The starting design is a 77-residue minibinder modelled against a GIY-YIG domain-containing protein from Paenibacillaceae. It lays two helices across a mostly helical face of the target.

Target sequence: MNQSEGHLQSIVNIYLSRIANLNVKHESYLIRTLREIKSEKQSWNHHPGIYYFVQNDVIKYVGKANLDTGLRRRIYNQIEAFGEVDRWDTVIKDDSVTCGMIVFPSDDWQWIATLELLLIEKLRPEYNKRLP

Starting binder sequence: NSGRRKMTKEELEKYFRFVGETFKEISKDYSPEERKEGIENMKKLLAEQYEKHPEDDLNKEDLNELLDMFEEIVNSQ

Predicted structure:
């Protein structure tokens, strides 16, 4: 199974090519950088979208943010969580780990939710347990 | 979930067809066993997504029809 960031991007490209007039923004940050810029305004803060964590070119987790929550709240909840998932700290404490983002301009939440499901099924990330 | 508008059945049909066509493409390299498992996984995930949002007015018969359509699309030529 190819769990690389390049493979994730290829799936995203296939998905987005089927949606007319949708312009997403791609962002990627080291987790260390995200902690450093937490108090600063970022263009993606209140946008919906997909986020994912990459460790040694392996997708470790894929998640989504709805419009009423936003990427900032979801991402910082994940990187600041205590004790939620055994060994999750081995990912978020690794200085080389990145958080990638696919920032949607606005939301029909169905497109974002569907993309998340497709990514989880195809990539089978270690920290995505069976979805509810 | 607050602020989320209710989807019509026609809109849901478009989404299920869209996800079916996309999954068909990204699963082209699956073995027969992987494809069968992937279809069942996707159907479960889709069903769970809509069960969590009961305000969408989607009865069980309609949901099952949509899931069947997804599977038919994935298995189509």
């Amino acid at each position: 199974m190819n769990q690389s960031e390049g493979h994730l991007q290829s799936i995203v490209n296939i998905y987005l090519s089927r949606i007319a007039n949708l312009n997403v923004k791609h962002e990627s940050y080291l987790i260390r950088t995200l902690r450093e810029i937490k108090s600063e305004k970022q263009s993606w803060n209140h946008h919906p979208g997909i986020y994912y964590f990459v460790q040694n070119d392996v997708i470790k987790y894929v998640g989504k943010a709805n419009l009423d929550t936003g990427l900032r709240r979801r991402i910082y909840n994940q990187i600041e969580a205590f004790g939620e998932v055994d060994r999750w700290d081995t990912v978020i404490k690794d200085d080389s780990v990145t958080c990638g983002m696919i920032v949607f301009p606005s939301d029909d939440w169905q497109w974002i939710a569907t993309l998340e499901l497709l990514l989880i099924e195809k990539l089978r990330p270690e920290y995505n347990k069976r979805l509810p | 979930n607050s602020g989320r508008r209710k989807m019509t059945k026609e809109e849901l049909e478009k989404y299920f067809r869209f996800v079916g066509e996309t999954f068909k493409e990204i699963s082209k390299d699956y073995s027969p066993e992987e494809r069968k498992e992937g279809i069942e996984n996707m159907k479960k995930l889709l069903a769970e997504q809509y069960e969590k949002h009961p305000e969408d007015d989607l009865n069980k018969e309609d949901l099952n029809e949509l899931l069947d359509m997804f599977e038919e699309i994935v298995n189509s030529q």

On binder helix 1, Y15, F18, V19, T22, F23 and I26 cover a surface that includes target Y15, W111, T114 and L118. On helix 2, M42, L45 and L46 gather around target L117. Binder D29, Y30, E37 and N41 meet a charged patch formed by target E121, K122 and R124.

All structures and outcomes here are computed predictions, not measurements. Each candidate is a mutation of the running best binder, which at first is the starting design.

## Candidate 1: M42L

Binder M42, on helix 2, rests against target L117, L118 and E121. With M42L in place, predicted binding is about the same as for the running best. Leucine keeps L117 and E121 but gives up L118, so the longer reach of methionine seems dispensable. M42 stays.

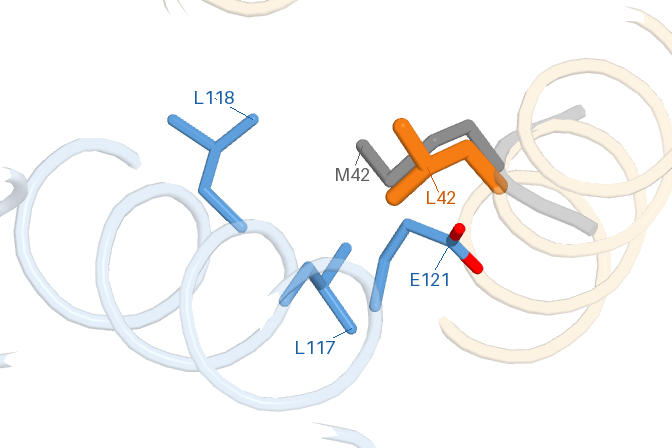
M42L beside target L117, L118 and E121, with the old side chain gray, the new one orange and target residues blue. Only one of the repeated predictions is pictured each time, with dashes for its possible hydrogen bonds; the text goes by what most predictions agree on, which may be fewer bonds.

## Candidate 2: N41K

Binder N41, on helix 2, hydrogen-bonds to target E121. N41K is a predicted loss for binding and is set aside. Lysine forms a salt bridge with E121 but brings its positive charge near target R124. The bridge from binder E37 to R124 disappears, as do contacts from binder I26 to target I14 and binder M42 to E121. Together these disturbances may outweigh the new charge pair.

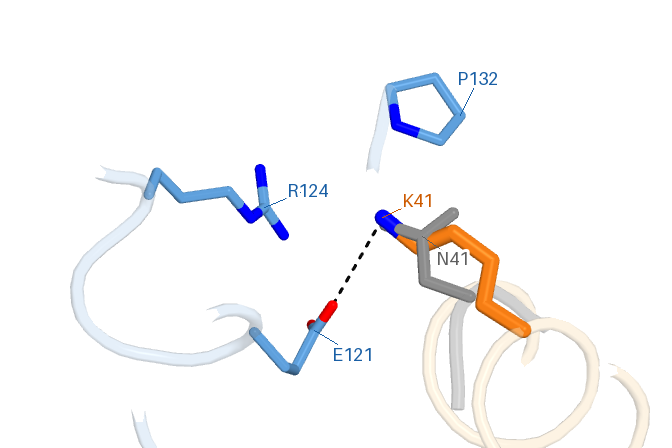
N41K with target E121, R124 and P132.

## Candidate 3: S27W

Binder S27, on helix 1, has no consistent contact with the target. The computed binding call for S27W is a loss, so serine stays. The variant cannot be placed reliably on the target, which leaves the cause uncertain. There may simply be too little room for tryptophan.

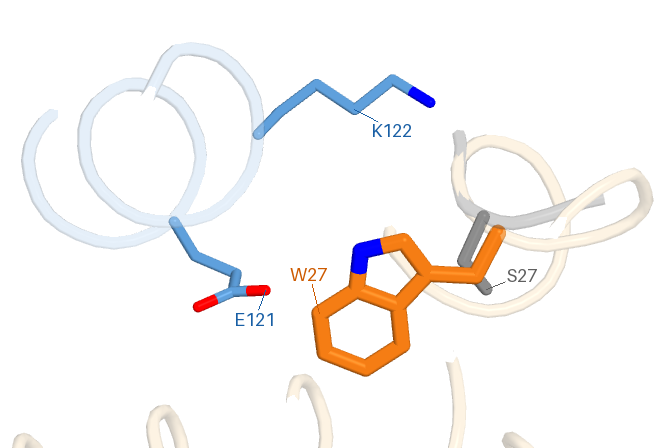
S27W overlaid on the earlier design's pose, with target E121 and K122.

## Candidate 4: T22E

Binder T22, on helix 1, lies against target Y15 and L118. If we introduce T22E, we see looser predicted binding, and the mutation is dropped. No dependable binding arrangement emerges. One plausible reason is the cost of pushing a charged carboxylate into largely nonpolar surroundings.

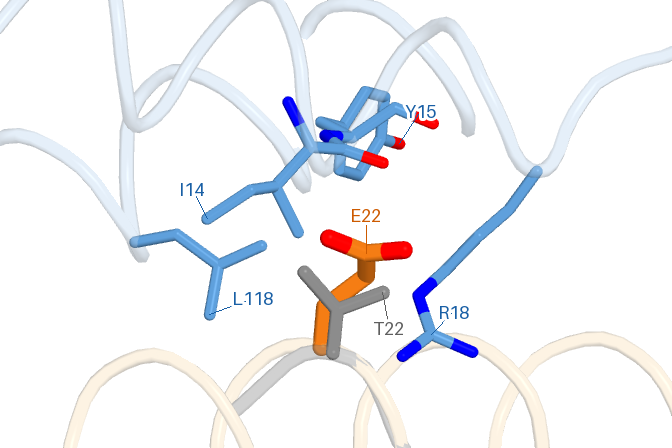
T22E overlaid on the earlier design's pose, with target I14, Y15, R18 and L118.

## Candidate 5: Q49A

Binder Q49, on helix 2, only grazes target W109, Q110, A113 and L117. For the Q49A variant, modelled affinity holds steady. Alanine retains just a faint contact with W109, suggesting that the glutamine contributes little. The running best is unchanged.

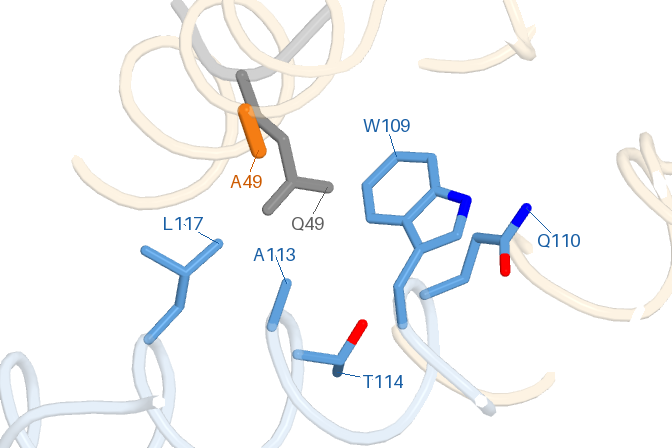
Q49A with target W109, Q110, A113, T114 and L117.

## Candidate 6: K44M

Binder K44, on helix 2, has no lasting partner on the target. K44M is expected to leave affinity intact and is not adopted. Methionine brushes target L131, while the salt bridge between binder E37 and target R124 is lost. That bridge alone therefore appears to matter little.

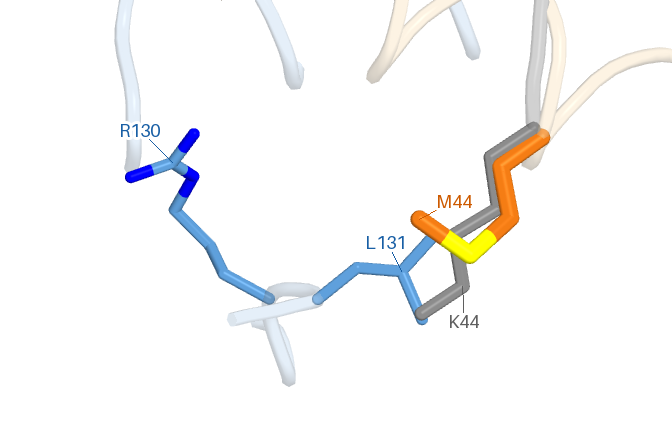
K44M with target R130 and L131.

## Candidate 7: Y15H

Binder Y15, on helix 1, leans on target Q110 and W111. With Y15H in place, predicted binding is much stronger than for the running best, and the mutation is carried forward.

Histidine keeps those contacts, reaches target T114, and hydrogen-bonds to both T114 and the backbone of Q110. Binder M7 gains contact with target W111, and binder Y50 with target W109, although binder I26 leaves target I14 and binder E37 loses its bridge to target R124. The smaller ring probably fits more closely, placing its nitrogens within reach of polar partners.

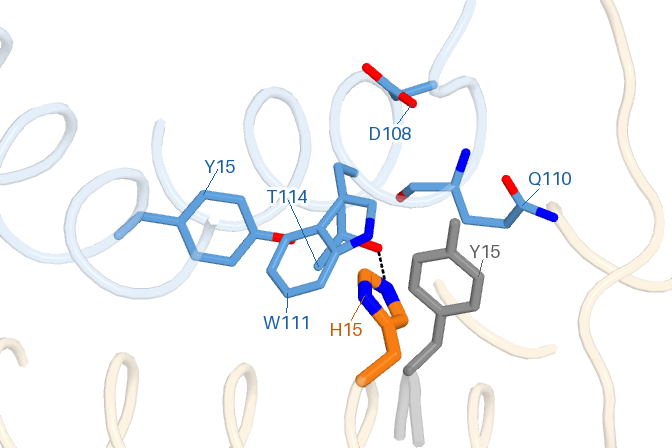
Binder Y15H with target Y15, D108, Q110, W111 and T114.

## Candidate 8: Y30F

Binder Y30, in the loop between helices 1 and 2, hydrogen-bonds to target E121 and lies along target K122. Y30F is a large predicted loss for binding, so tyrosine stays. Phenylalanine still touches K122 but has no hydroxyl to offer E121. Binder N41 gains contact with E121, while binder F23 loses it and binder L46 leaves target L117. Since the mutation removes only the hydroxyl, its hydrogen bond is likely an important anchor.

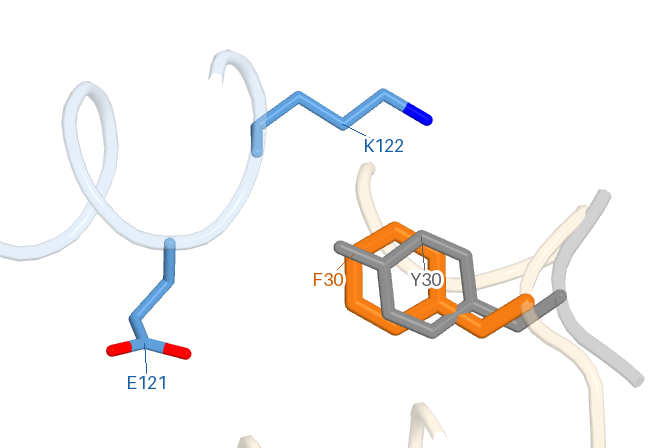
Y30F with target E121 and K122.

## Candidate 9: I26Y

Binder I26, on helix 1, nestles among target I11, L118 and K122, with a backbone hydrogen bond to K122. The computed binding call for I26Y is a large loss, and it is discarded. Tyrosine keeps I11 and L118 but loses both the packing and the bond with K122. Binder T22 also leaves target Y15, and binder E25 trades target I14 for a salt bridge with target R18. The ring may be too bulky, displacing this stretch of helix.

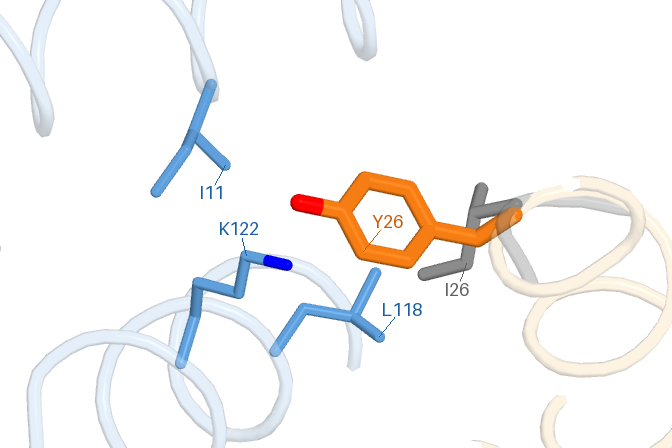
I26Y with target I11, L118 and K122, the old binder overlaid on the new pose.

## Candidate 10: Y50F

Binder Y50, on helix 2, sits against target W109 and Q110. If we introduce Y50F, we see tighter predicted binding, and it joins Y15H in the running best. Phenylalanine keeps both neighbours and adds target T114, while binder V19 picks up target L118. Without a hydroxyl that needs water or a bonding partner, the ring may settle more easily.

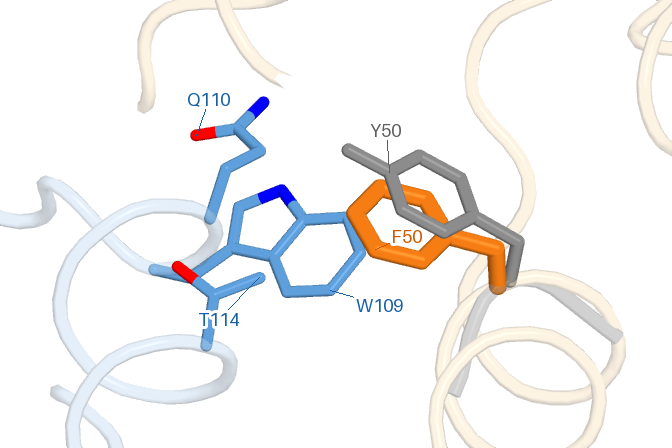
Y50F with target W109, Q110 and T114.

## Candidate 11: Y30I

Binder loop residue Y30 still bonds to target E121 and touches target K122. For the Y30I variant, modelled affinity declines sharply, leaving the running best unchanged. Isoleucine keeps only K122, and the binder shifts on the target. Binder E37 and N41 gain contacts, but binder R4 loses a salt bridge to target D107, binder M7 leaves target W111, and binder H15 loses its bond to the target Q110 backbone. As with Y30F, the missing hydrogen bond to E121 is the likely cause.

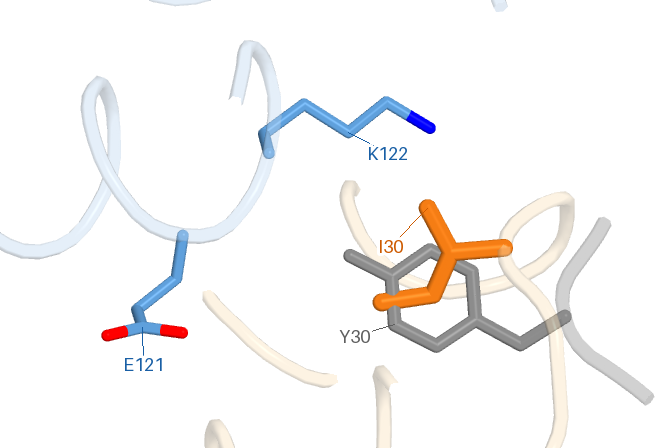
Y30I with target E121 and K122.

## Candidate 12: L45G

Binder L45, on helix 2, presses against target L117. L45G is expected to raise affinity, and it joins Y15H+Y50F in the running best. Glycine hardly reaches L117. Binder H15 loses its bond to the target Q110 backbone, and binder V19 and F50 give up target L118 and T114, respectively. The contacts do not explain this gain, and because glycine usually destabilizes helices, it makes a poor general rule.

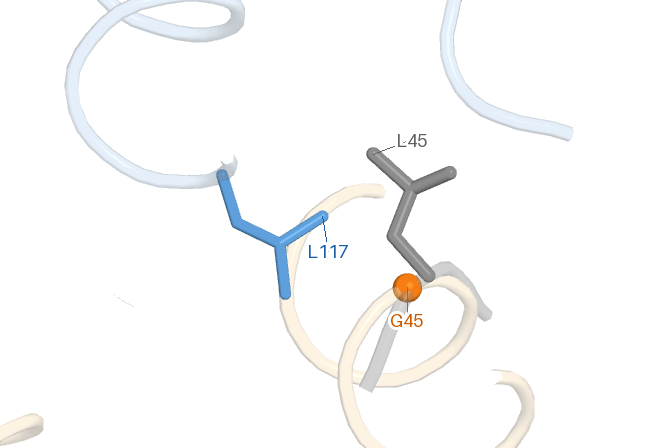
L45G with target L117.

## Candidate 13: N41R

Binder N41 retains its hydrogen bond from helix 2 to target E121. With N41R in place, predicted binding is about the same as for the running best, so asparagine stays. Like lysine earlier, arginine bridges to E121 while approaching target R124, and repulsion may offset the attraction. Its milder outcome could reflect either the side chain or the mutations adopted since.

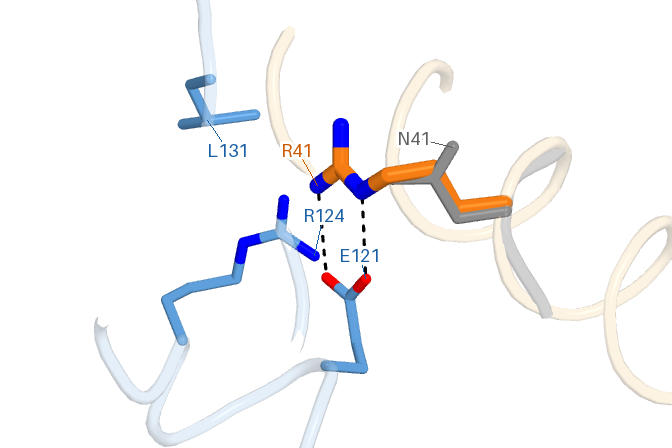
N41R with target E121, R124 and L131.

## Candidate 14: E21K

Binder E21, on helix 1, makes only glancing contact with target R18. E21K is predicted to be binding-neutral and is not kept. A backbone hydrogen bond to R18 appears, along with one between binder R5 and target W109. Tolerance of a charge reversal suggests that this position is peripheral.

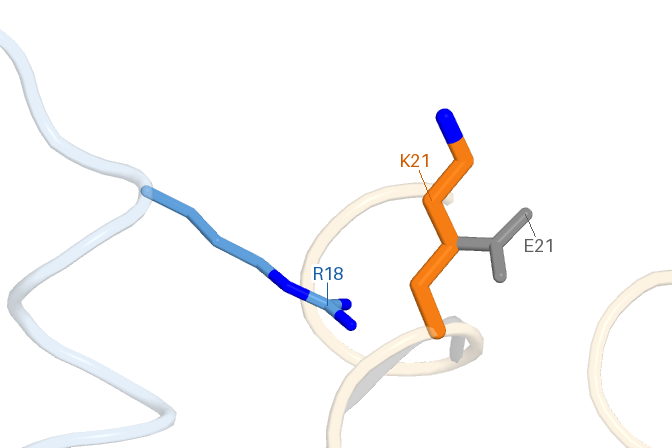
E21K with target R18.

## Candidate 15: F18I

Binder F18, on helix 1, spans target Y15, R18, I19 and W111. The computed binding call for F18I is no change, and phenylalanine remains. Isoleucine reaches only R18 and W111, but R18 gains contact with binder E21 and a salt bridge with binder E25. These additions may compensate for the smaller side chain.

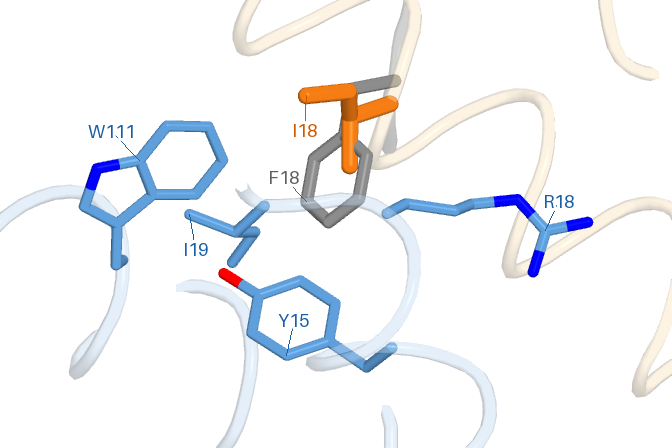
F18I with target Y15, R18, I19 and W111.

## Candidate 16: F50W

Binder F50, on helix 2, now contacts target W109 and Q110. If we introduce F50W, we see steady predicted binding. Tryptophan meets the same residues, so the site seems to accept a larger ring without rewarding it. F50 stays.

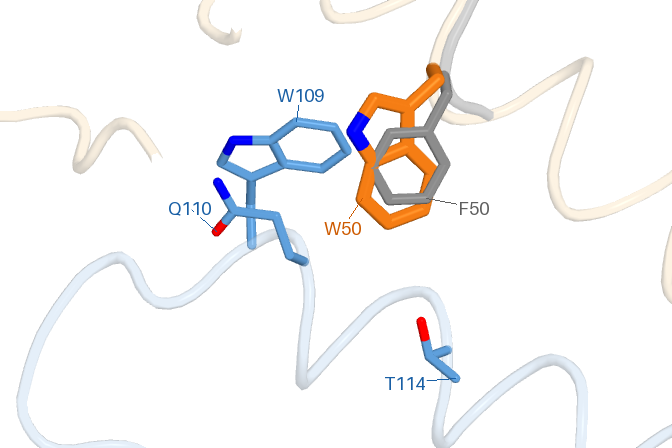
F50W with target W109, Q110 and T114.

## Candidate 17: Q49D

In the running best, binder Q49 on helix 2 rests against target A113. For the Q49D variant, modelled affinity holds steady, and glutamine is retained. Aspartate leaves A113 and sits near the similarly charged target E116, while binder H15 regains its bond to the target Q110 backbone. Together with Q49A, this suggests that little depends on the side chain at position 49.

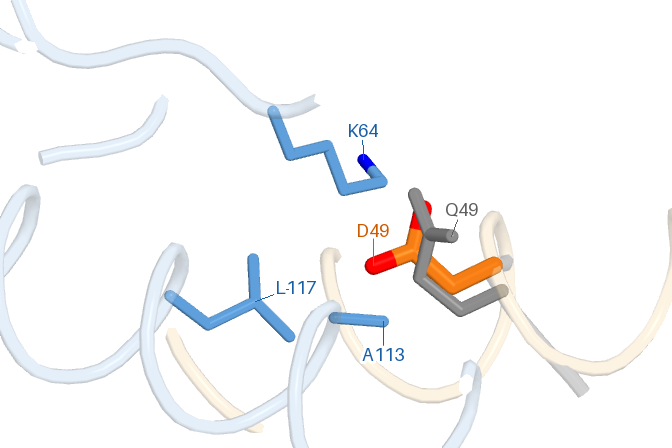
Q49D with target K64, A113 and L117.

## Candidate 18: F23P

Binder F23, within helix 1, covers target L118 and E121. F23P is expected to lower affinity greatly and is rejected. Proline merely skims target K122. Binder I26 and D29 lose their hydrogen bond and salt bridge to K122, and binder Y30 loses its bond to E121. New links from binder R5 to target W109 and binder E21 to target R18 do not make up for this. Proline removes the aromatic surface and, lacking a backbone NH, probably distorts the helix that positions the loop.

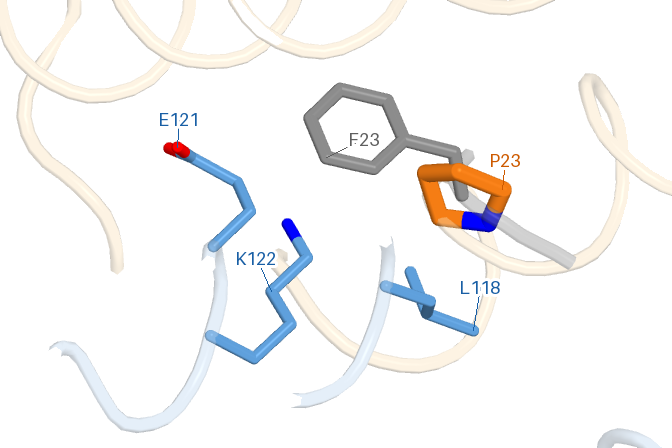
F23P with target L118, E121 and K122.

## The final design

The overall best is Y15H+Y50F+L45G. Its interface is confidently modelled, and its predicted binding is much stronger than that of the starting design.

Final binder sequence: NSGRRKMTKEELEKHFRFVGETFKEISKDYSPEERKEGIENMKKGLAEQFEKHPEDDLNKEDLNELLDMFEEIVNSQ

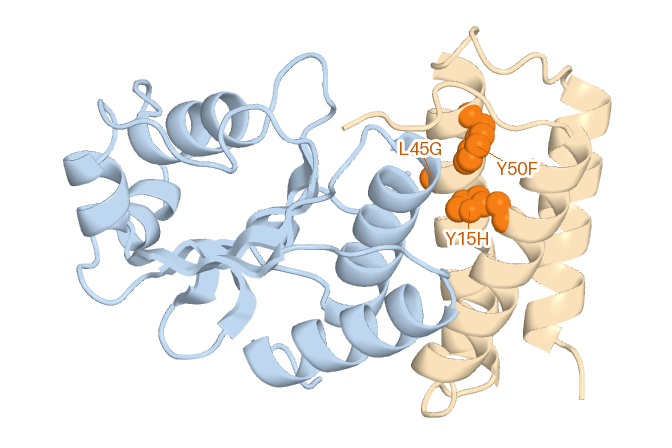
The final complex, with the target pale blue, the binder pale orange and the side chains that differ from the start as orange spheres.

## What this target wants

Near target W109, Q110, W111 and T114, the predictions favor histidine at binder position 15, where it hydrogen-bonds to T114 in the final design. They also favor an aromatic ring without a hydroxyl at position 50, either phenylalanine or tryptophan.

Around target L118, E121 and K122, they favor tyrosine at binder position 30 with its hydroxyl bonded to E121, a compact hydrophobic residue such as isoleucine at 26, phenylalanine in an intact helix at 23, and a small uncharged residue such as threonine at 22. Beside target L117, methionine and leucine serve equally at binder position 42, and glycine is preferred to leucine at 45 for reasons that remain unclear. Binder positions 18, 21, 44 and 49 tolerate the substitutions tried.

The predictions argue against removing the hydroxyl at binder position 30, placing bulky aromatics at 26 or 27, putting a negative charge at 22, or introducing proline at 23. A positive charge at 41 brings no predicted benefit and can be costly, probably because reaching target E121 also means approaching target R124.